# Fitting a nanobody to a charged helical surface

How does a protein grip a surface where greasy side chains lie among acids? It has to cover the first without stranding the charges of the second. Our case was the ABC transporter C-terminal domain-containing protein from Akkermansia, whose helices offered just that mixture. Every structure and outcome here came from computation, with nothing measured at the bench.

The target sequence: MERDQALASSAASAVSGAADPGAGADRKARRRMEAEIRQKKARLLRPLQEKLEQLEAEIARLETEKTEIASQLERPEVAADTEAVMELTTRFQQADRQLETCFTQWADLSEKIEETEARIEEEAERNVSGN

The starting nanobody: QVQLQESGGGLVQSGGSLRLSCAASRNIPALHAMGWYRQAPGNQRELVASILIGGATYYVDSVKGRFTISRDIAENTVYLQMNSLNPEDTAVYYCKGTRRVDGPYQFYWGKGTQVTVSS

Structure prediction before any mutation:
């Protein structure tokens, strides 16, 4: 079934004067269902998208931390200090492990968002056909 | 309309190299993240590599050291350099783009390009 407008404006679809009263009722029912789908998507997807944003922010923070540590390790006075090198290397490895975990969670959550949206769309298409 | 287009797939001998490219159309704004997925027959699609807009990259363990993801932000294009290929790398490779527009994420998929690694 063709998706309605590229712009999701249900109010613009009210057209009077049709000789077919059933066409008007069909358009009204379609607009109502499209609004329900939008509301369901917002309710179910928003929390997942917010978690994805948090993961992306943490990835950015960890990448910045790794870059700063690498820059410090390039300094001769730091490279000559055995204790500083050991501490910085430990922090780098910790950030690297955390970064791998964040990316795995990011990929899993991205897939969950896509699957959830597809499920909502599939259910909506069945309801249009079944009514 | 989603317009990601992959190229660079093909048949290659074990140990060989391929470079995949994926260009986003000009009517898609700069993508927040781009990546490559692959699916072998009978298997689920799996993430291979990702690159975020800030440059952070990720690789699945099985391709680390052999594959390199990169992007050209100005051309809205992502690349996957695949070296030391082996038959287990045989799959359809899909490009994925992620865009964030004032709240909701939008996801774009290419149609896929076949990579076949012989013996």
């Amino acid at each position: 079934m063709e998706r309605d407008q590229a712009l999701a404006s249900s109010a613009a679809s009210a057209v009077s004067g049709a000789a077919d009263p059933g066409a008007g009722a069909d358009r009204k029912a379609r607009r109502r269902m499209e609004a329900e789908i939008r509301q369901k998507k917002a309710r179910l997807l928003r929390p997942l998208q917010e978690k994805l944003e948090q993961l992306e922010a943490e990835i950015a923070r960890l990448e910045t931390e790794k870059t700063e540590i690498a820059s410090q390790l390039e300094r001769p006075e730091v490279a000559a200090d055995t204790e500083a090198v050991m501490e910085l290397t430990t922090r780098f490895q910790q950030a690297d492990r955390q970064l791998e975990t964040c990316f795995t969670q990011w990929a899993d959550l991205s897939e969950k968002i896509e699957e959830t949206e597809a499920r909502i769309e599939e259910e909506a298409e069945r309801n249009v056909s079944g009514n | 309309q989603v317009q990601l287009q992959e190229s660079g797939g093909g048949l290659v001998q074990s140990g060989g190299s391929l470079r995949l490219s994926c260009a986003a159309s000009r009517n898609i704004p700069a993508l927040h993240a781009m990546g490559w997925y692959r699916q072998a027959p009978g298997n689920q699609r799996e993430l291979v590599a990702s690159i975020l807009i800030g440059g952070a990259t990720y690789y699945v363990d099985s391709v680390k050291g052999r594959f390199t993801i990169s992007r050209d932000i100005a051309e809205n294009t992502v690349y996957l350099q695949m070296n030391s290929l082996n038959p287990e790398d045989t799959a359809v490779y899909y490009c994925k783009g992620t865009r964030r527009v004032d709240g909701p994420y939008q996801f774009y998929w290419g149609k896929g390009t076949q990579v076949t690694v012989s013996s």

Numbering ran sequentially along each chain, not by an antibody scheme. All mutations were in the binder, and each variant was built on and compared with the incumbent, the best design so far.

## 1. Tyr58Asn + Tyr105Ile

In CDR2, Tyr58 rested on target Phe103. In CDR3, Tyr105 lay across target Gln49, Leu52, Glu53 and Glu56, hydrogen-bonding to the last. The predicted effect on binding was unfavorable. No reliable pose emerged, leaving the cause unresolved.

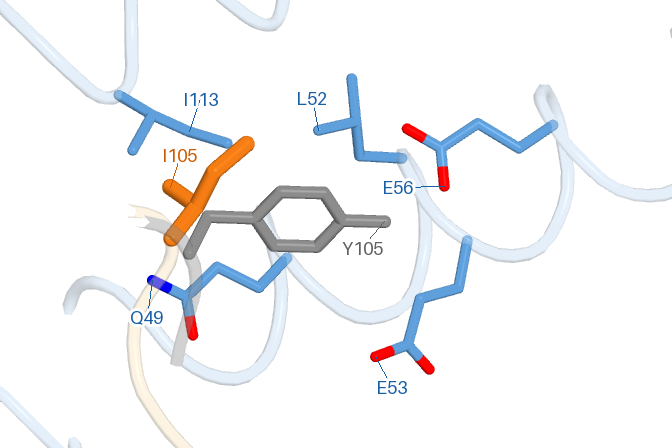
Tyr105Ile near target Gln49, Leu52, Glu53 and Glu56, with the old side chain gray, the new one orange and target residues blue. The close-ups each come from a single predicted structure, whose polar contacts are dashed; the text goes by what most predictions agree on, which may be fewer bonds.

## 2. His32Arg + Pro104Phe

His32, in CDR1, hydrogen-bonded to target Glu56, while Pro104, in CDR3, grazed target Gln49. The modelled interface became stronger, and this variant took over as incumbent. Arg32 formed a salt bridge with Glu56, and Phe104 spread over target Lys41, Ala42, Leu45 and Gln49. Either charge pairing or added nonpolar burial could have helped.

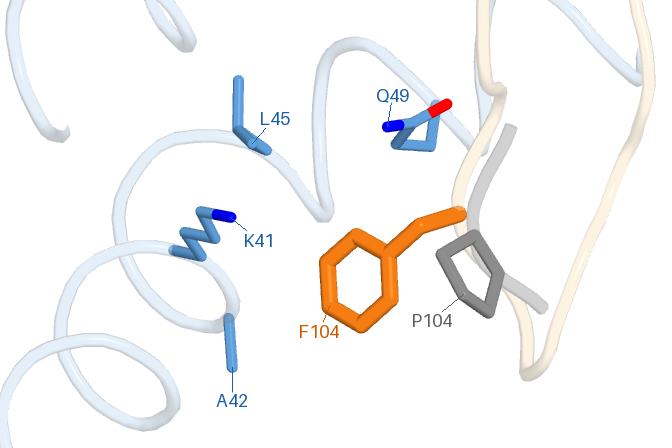
Pro104Phe beside target Lys41, Ala42, Leu45 and Gln49.

## 3. Tyr58Asn + Arg99Leu

Tyr58 leaned on target Phe103, and CDR3's Arg99 had no lasting partner. The variant roughly matched the incumbent in predicted binding and was not kept. Asn58 still reached Phe103 and Leu99 stayed unengaged, suggesting that position 58 could manage without a ring.

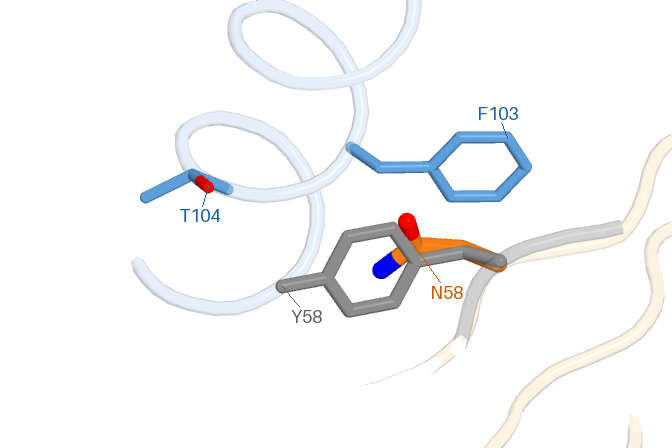
Tyr58Asn beside target Phe103 and Thr104.

## 4. Leu52Phe + Arg100Asp

The binder's Leu52, in CDR2, touched target Glu56, Ile59 and Phe103; its Arg100, in CDR3, paired with target Glu53. The computed effect on binding was about nil, so the incumbent stayed. Asp100 faced a like charge, but Phe52 reached target Trp106 and the binder's Gly103 backbone bonded to target Arg46 and Gln49. Gains and losses may have cancelled.

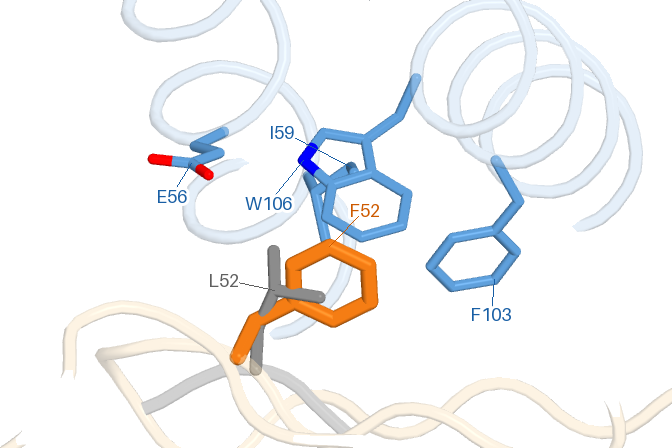
Leu52Phe among target Glu56, Ile59, Phe103 and Trp106.

## 5. Ala56Gly + Tyr105Phe

Ala56, in CDR2, sat against target Glu63 and Phe103, while Tyr105 hydrogen-bonded to target Glu56. The predicted interface became weaker. Gly56 scarcely reached its neighbors, and Phe105 kept the packing without that bond. Either the missing methyl or the missing hydroxyl could have been responsible.

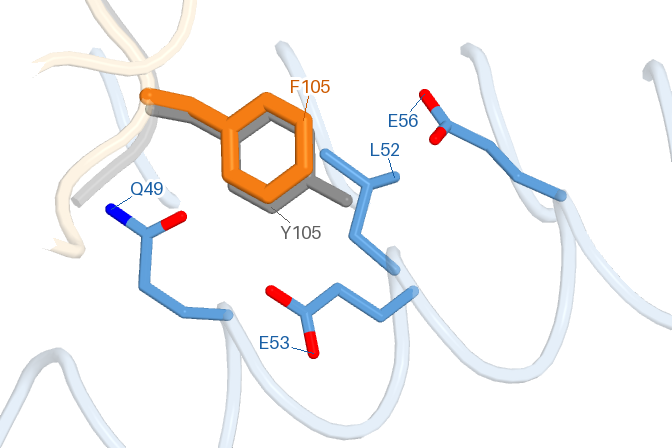
Tyr105Phe against target Gln49, Leu52, Glu53 and Glu56.

## 6. Thr57Ile + Tyr105Ile

Thr57, in CDR2, brushed target Phe103; Tyr105 spanned target Gln49, Leu52, Glu53 and Glu56. This variant was predicted to underperform the incumbent. Ile57 remained peripheral, while Ile105 touched only Gln49 and lost the backbone hydrogen bond to it. In this setting, that lost bond may have mattered.

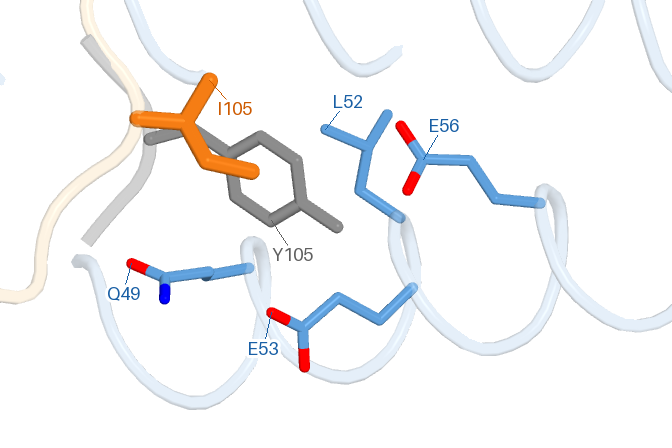
Tyr105Ile with target Gln49, Leu52, Glu53 and Glu56.

## 7. Phe104Tyr + Phe107Leu

Both rings belonged to CDR3: Phe104 covered the patch around target Leu45, and Phe107 lay on target Ser110, Ile113 and Glu114. The predicted effect on binding was strongly unfavorable. No dependable pose remained to show which mutation was at fault.

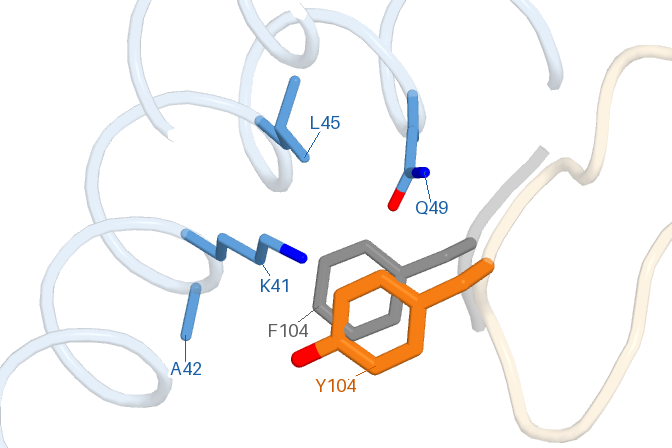
Phe104Tyr near target Lys41, Ala42, Leu45 and Gln49.

## 8. Tyr58Asp + Phe107Asn

Tyr58 contacted target Phe103, and Phe107 covered target Ile113 and its neighbors. The modelled interface became far weaker, with no trustworthy pose. Plausibly, asparagine covered Ile113 poorly, or aspartate was repelled by target Glu100.

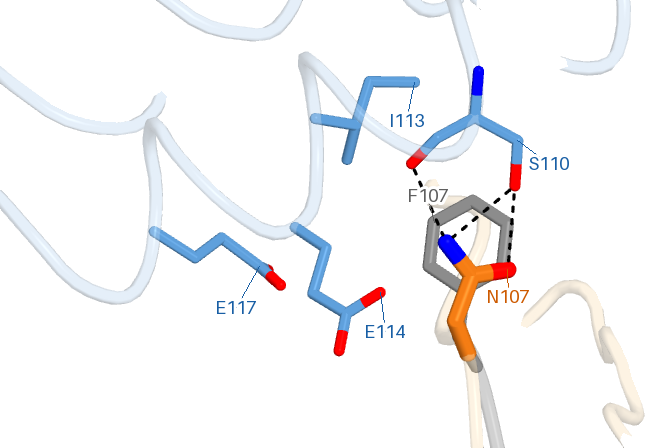
Phe107Asn near target Ser110, Ile113, Glu114 and Glu117.

## 9. Leu31Phe + Tyr105Leu

Leu31, in CDR1, had no steady contact, whereas Tyr105 stretched from target Gln49 to Glu56. The variant was predicted to outbind the incumbent and replaced it. Phe31 stayed unengaged, and Leu105 kept only its packing and backbone bond to Gln49. New hydrogen bonds joined binder Gly103 to target Gln49 and binder Gln106 to target Glu117. Perhaps the loop had settled better, though neither mutation could be credited alone.

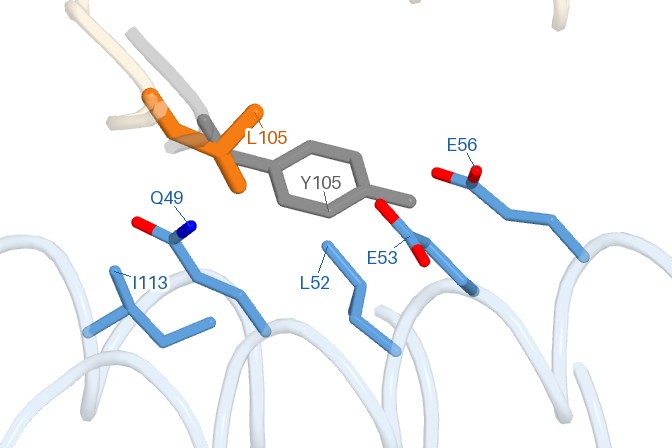
Tyr105Leu beside target Gln49, Leu52, Glu53 and Glu56.

## 10. Tyr58Phe + Phe107Tyr

Tyr58 met target Phe103, and Phe107 met target Ile113 and Glu114. Moving a hydroxyl from one ring to the other had a strongly unfavorable predicted effect on binding. No convincing pose was found. Since position 58 had tolerated asparagine, suspicion fell on Tyr107.

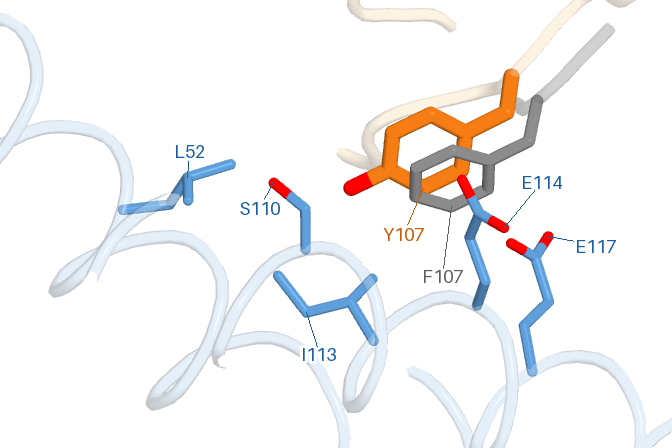
Phe107Tyr near target Ser110, Ile113, Glu114 and Glu117.

## 11. Leu105Val + Phe107Leu

Leu105 held target Gln49, while Phe107 pressed on target Ile113 and Glu114. The computed interface became much weaker, and the pose was uncertain. Phe107Leu had now appeared with different partners and the same result, hinting that nonpolar character alone was insufficient there.

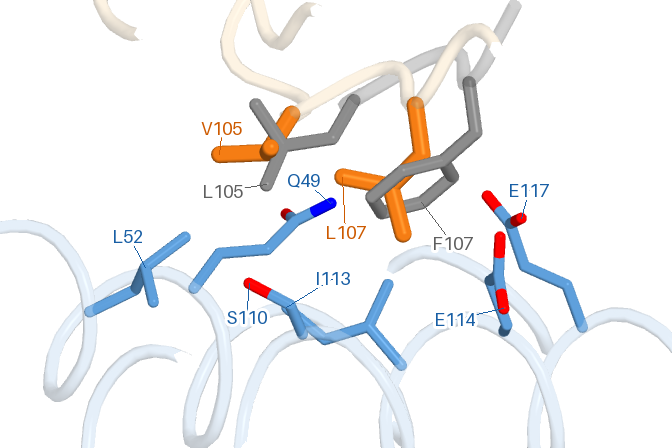
Leu105Val + Phe107Leu near target Gln49, Leu52, Ile113 and Glu114.

## 12. Pro29Gly + Phe104Gly

Pro29, in CDR1, had no regular partner; Phe104 covered target Lys41, Ala42 and Leu45. The variant fell short of the incumbent in predicted binding. Gly29 stayed unengaged, Gly104 merely skimmed target Gln49, and both backbone bonds to Gln49 vanished. Losing the ring probably bared the patch and loosened CDR3.

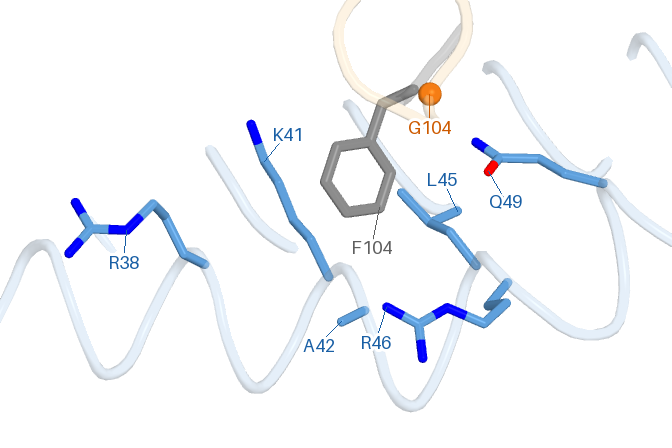
Phe104Gly near target Lys41, Ala42, Leu45 and Gln49.

## 13. Thr57Ile + Tyr58Asn

Thr57 grazed target Glu63 and Phe103, and Tyr58 rested on the latter. The predicted effect on binding was essentially null, and the incumbent remained. The contacts persisted too. This tolerance suggested that Tyr105Ile had caused the losses in variants 1 and 6.

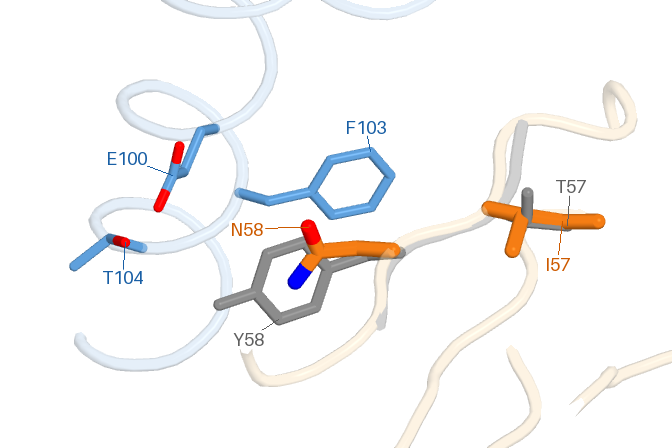
Thr57Ile + Tyr58Asn near target Glu100, Phe103 and Thr104.

## 14. Asp102Glu + Phe107Tyr

Asp102, in CDR3, made no stable contact, while Phe107 sat on target Ile113 and Glu114. The modelled interface became far weaker. Glu102 found no partner, Tyr107 retained only Ile113, and the loop lost contacts with target Leu45, Gln49 and Glu117. The added hydroxyl may have pushed CDR3 out of place.

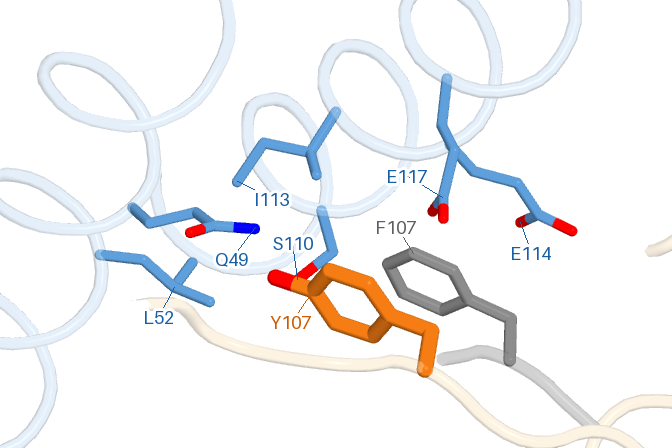
Phe107Tyr beside target Ser110, Ile113, Glu114 and Glu117.

## 15. Tyr58His + Thr98Met

Tyr58 packed against target Phe103, and CDR3's Thr98 had no persistent contact. This variant was predicted to bind better than the incumbent and succeeded it. His58 kept Phe103 and added a hydrogen bond to target Glu100, while Met98 reached target Leu52. A donor beside an acid and a longer nonpolar chain beside a leucine were both plausible contributors.

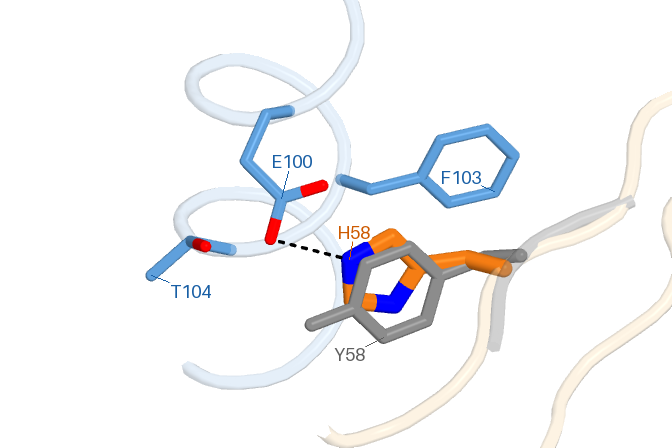
Tyr58His beside target Glu100, Phe103 and Thr104.

## 16. Arg32Ile + Gln106His

Arg32 by now bridged target Glu53 and Glu56; Gln106, in CDR3, only brushed target Glu117. The computed effect on binding was unfavorable. Ile32 hardly touched Glu56, and His106 had no steady partner. Removing the positive charge from between two acids was the likelier cost.

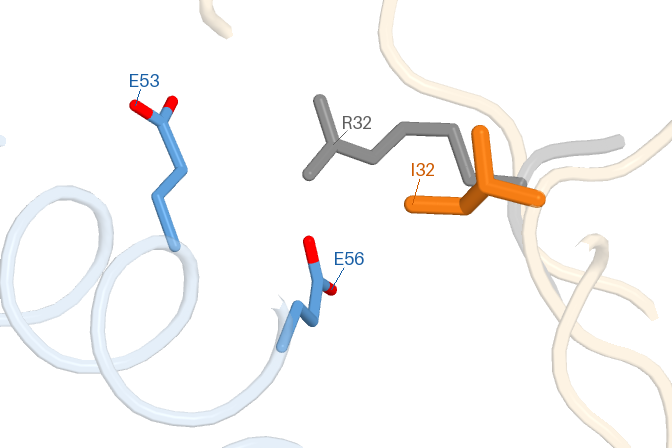
Arg32Ile facing target Glu53 and Glu56.

## 17. Arg99Gln + Leu105Ile

Arg99 lacked a steady partner, and Leu105 engaged target Gln49. The predicted interface became neither stronger nor weaker, so the incumbent stood. Gln99 stayed unengaged, and Ile105 kept the backbone bond to Gln49 that it had lost in variant 6. Isoleucine's suitability apparently depended on its surroundings.

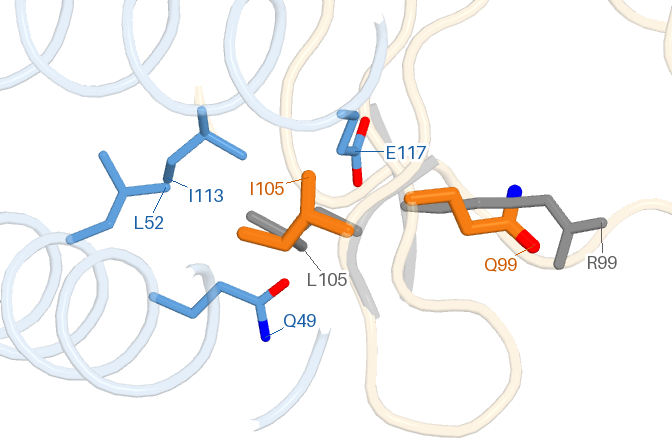
Arg99Gln + Leu105Ile with target Gln49, Leu52, Ile113 and Glu117.

## 18. Ile53Arg + Thr57Ile

In CDR2, Ile53 had no consistent contact, and Thr57 skimmed target Glu63 and Phe103. The variant ran level with the incumbent in predicted binding and was not adopted. Arg53 found no acid and Ile57 stayed marginal, probably because both lay outside the main contact area.

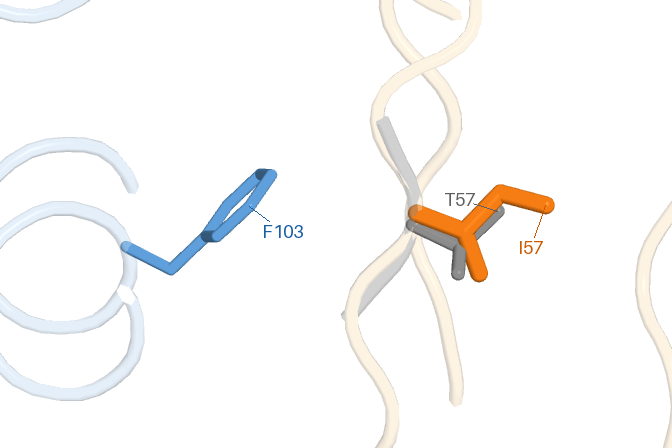
Thr57Ile beside target Phe103.

## What the target asked of a binder

The best design was variant 15, carrying Leu31Phe + His32Arg + Tyr58His + Thr98Met + Pro104Phe + Tyr105Leu. Its modelled interface was confident, and its predicted binding far surpassed that of the start.

Its sequence: QVQLQESGGGLVQSGGSLRLSCAASRNIPAFRAMGWYRQAPGNQRELVASILIGGATHYVDSVKGRFTISRDIAENTVYLQMNSLNPEDTAVYYCKGMRRVDGFLQFYWGKGTQVTVSS

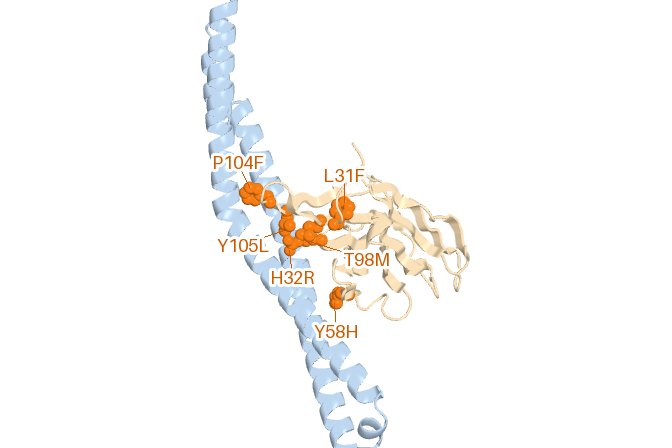
The final complex, with the target pale blue, the binder pale orange and side chains differing from the start as orange spheres.

The predictions favored nonpolar cover for the target's greasy patches: binder Phe107 on Ile113, Phe104 on Leu45 and Met98 on Leu52, with binder Ala33, Leu52 and Ala56 over target Ile59, Phe103 and Trp106. At binder position 105, leucine, or isoleucine in the later setting, served when the backbone stayed bonded to target Gln49.

For the target's acids, they favored cations and hydrogen-bond donors: binder Arg32 at Glu53 and Glu56, and His58 at Glu100. Binder Lys64 at Glu100, and Lys96 and Trp109 at Glu114, fitted that pattern but went untested.

Although mutations always came in pairs, the predictions argued against glycine at binder positions 56 and 104, and against losing the charge at 32. Above all, they favored keeping binder Phe107, since every variant that replaced it fared far worse.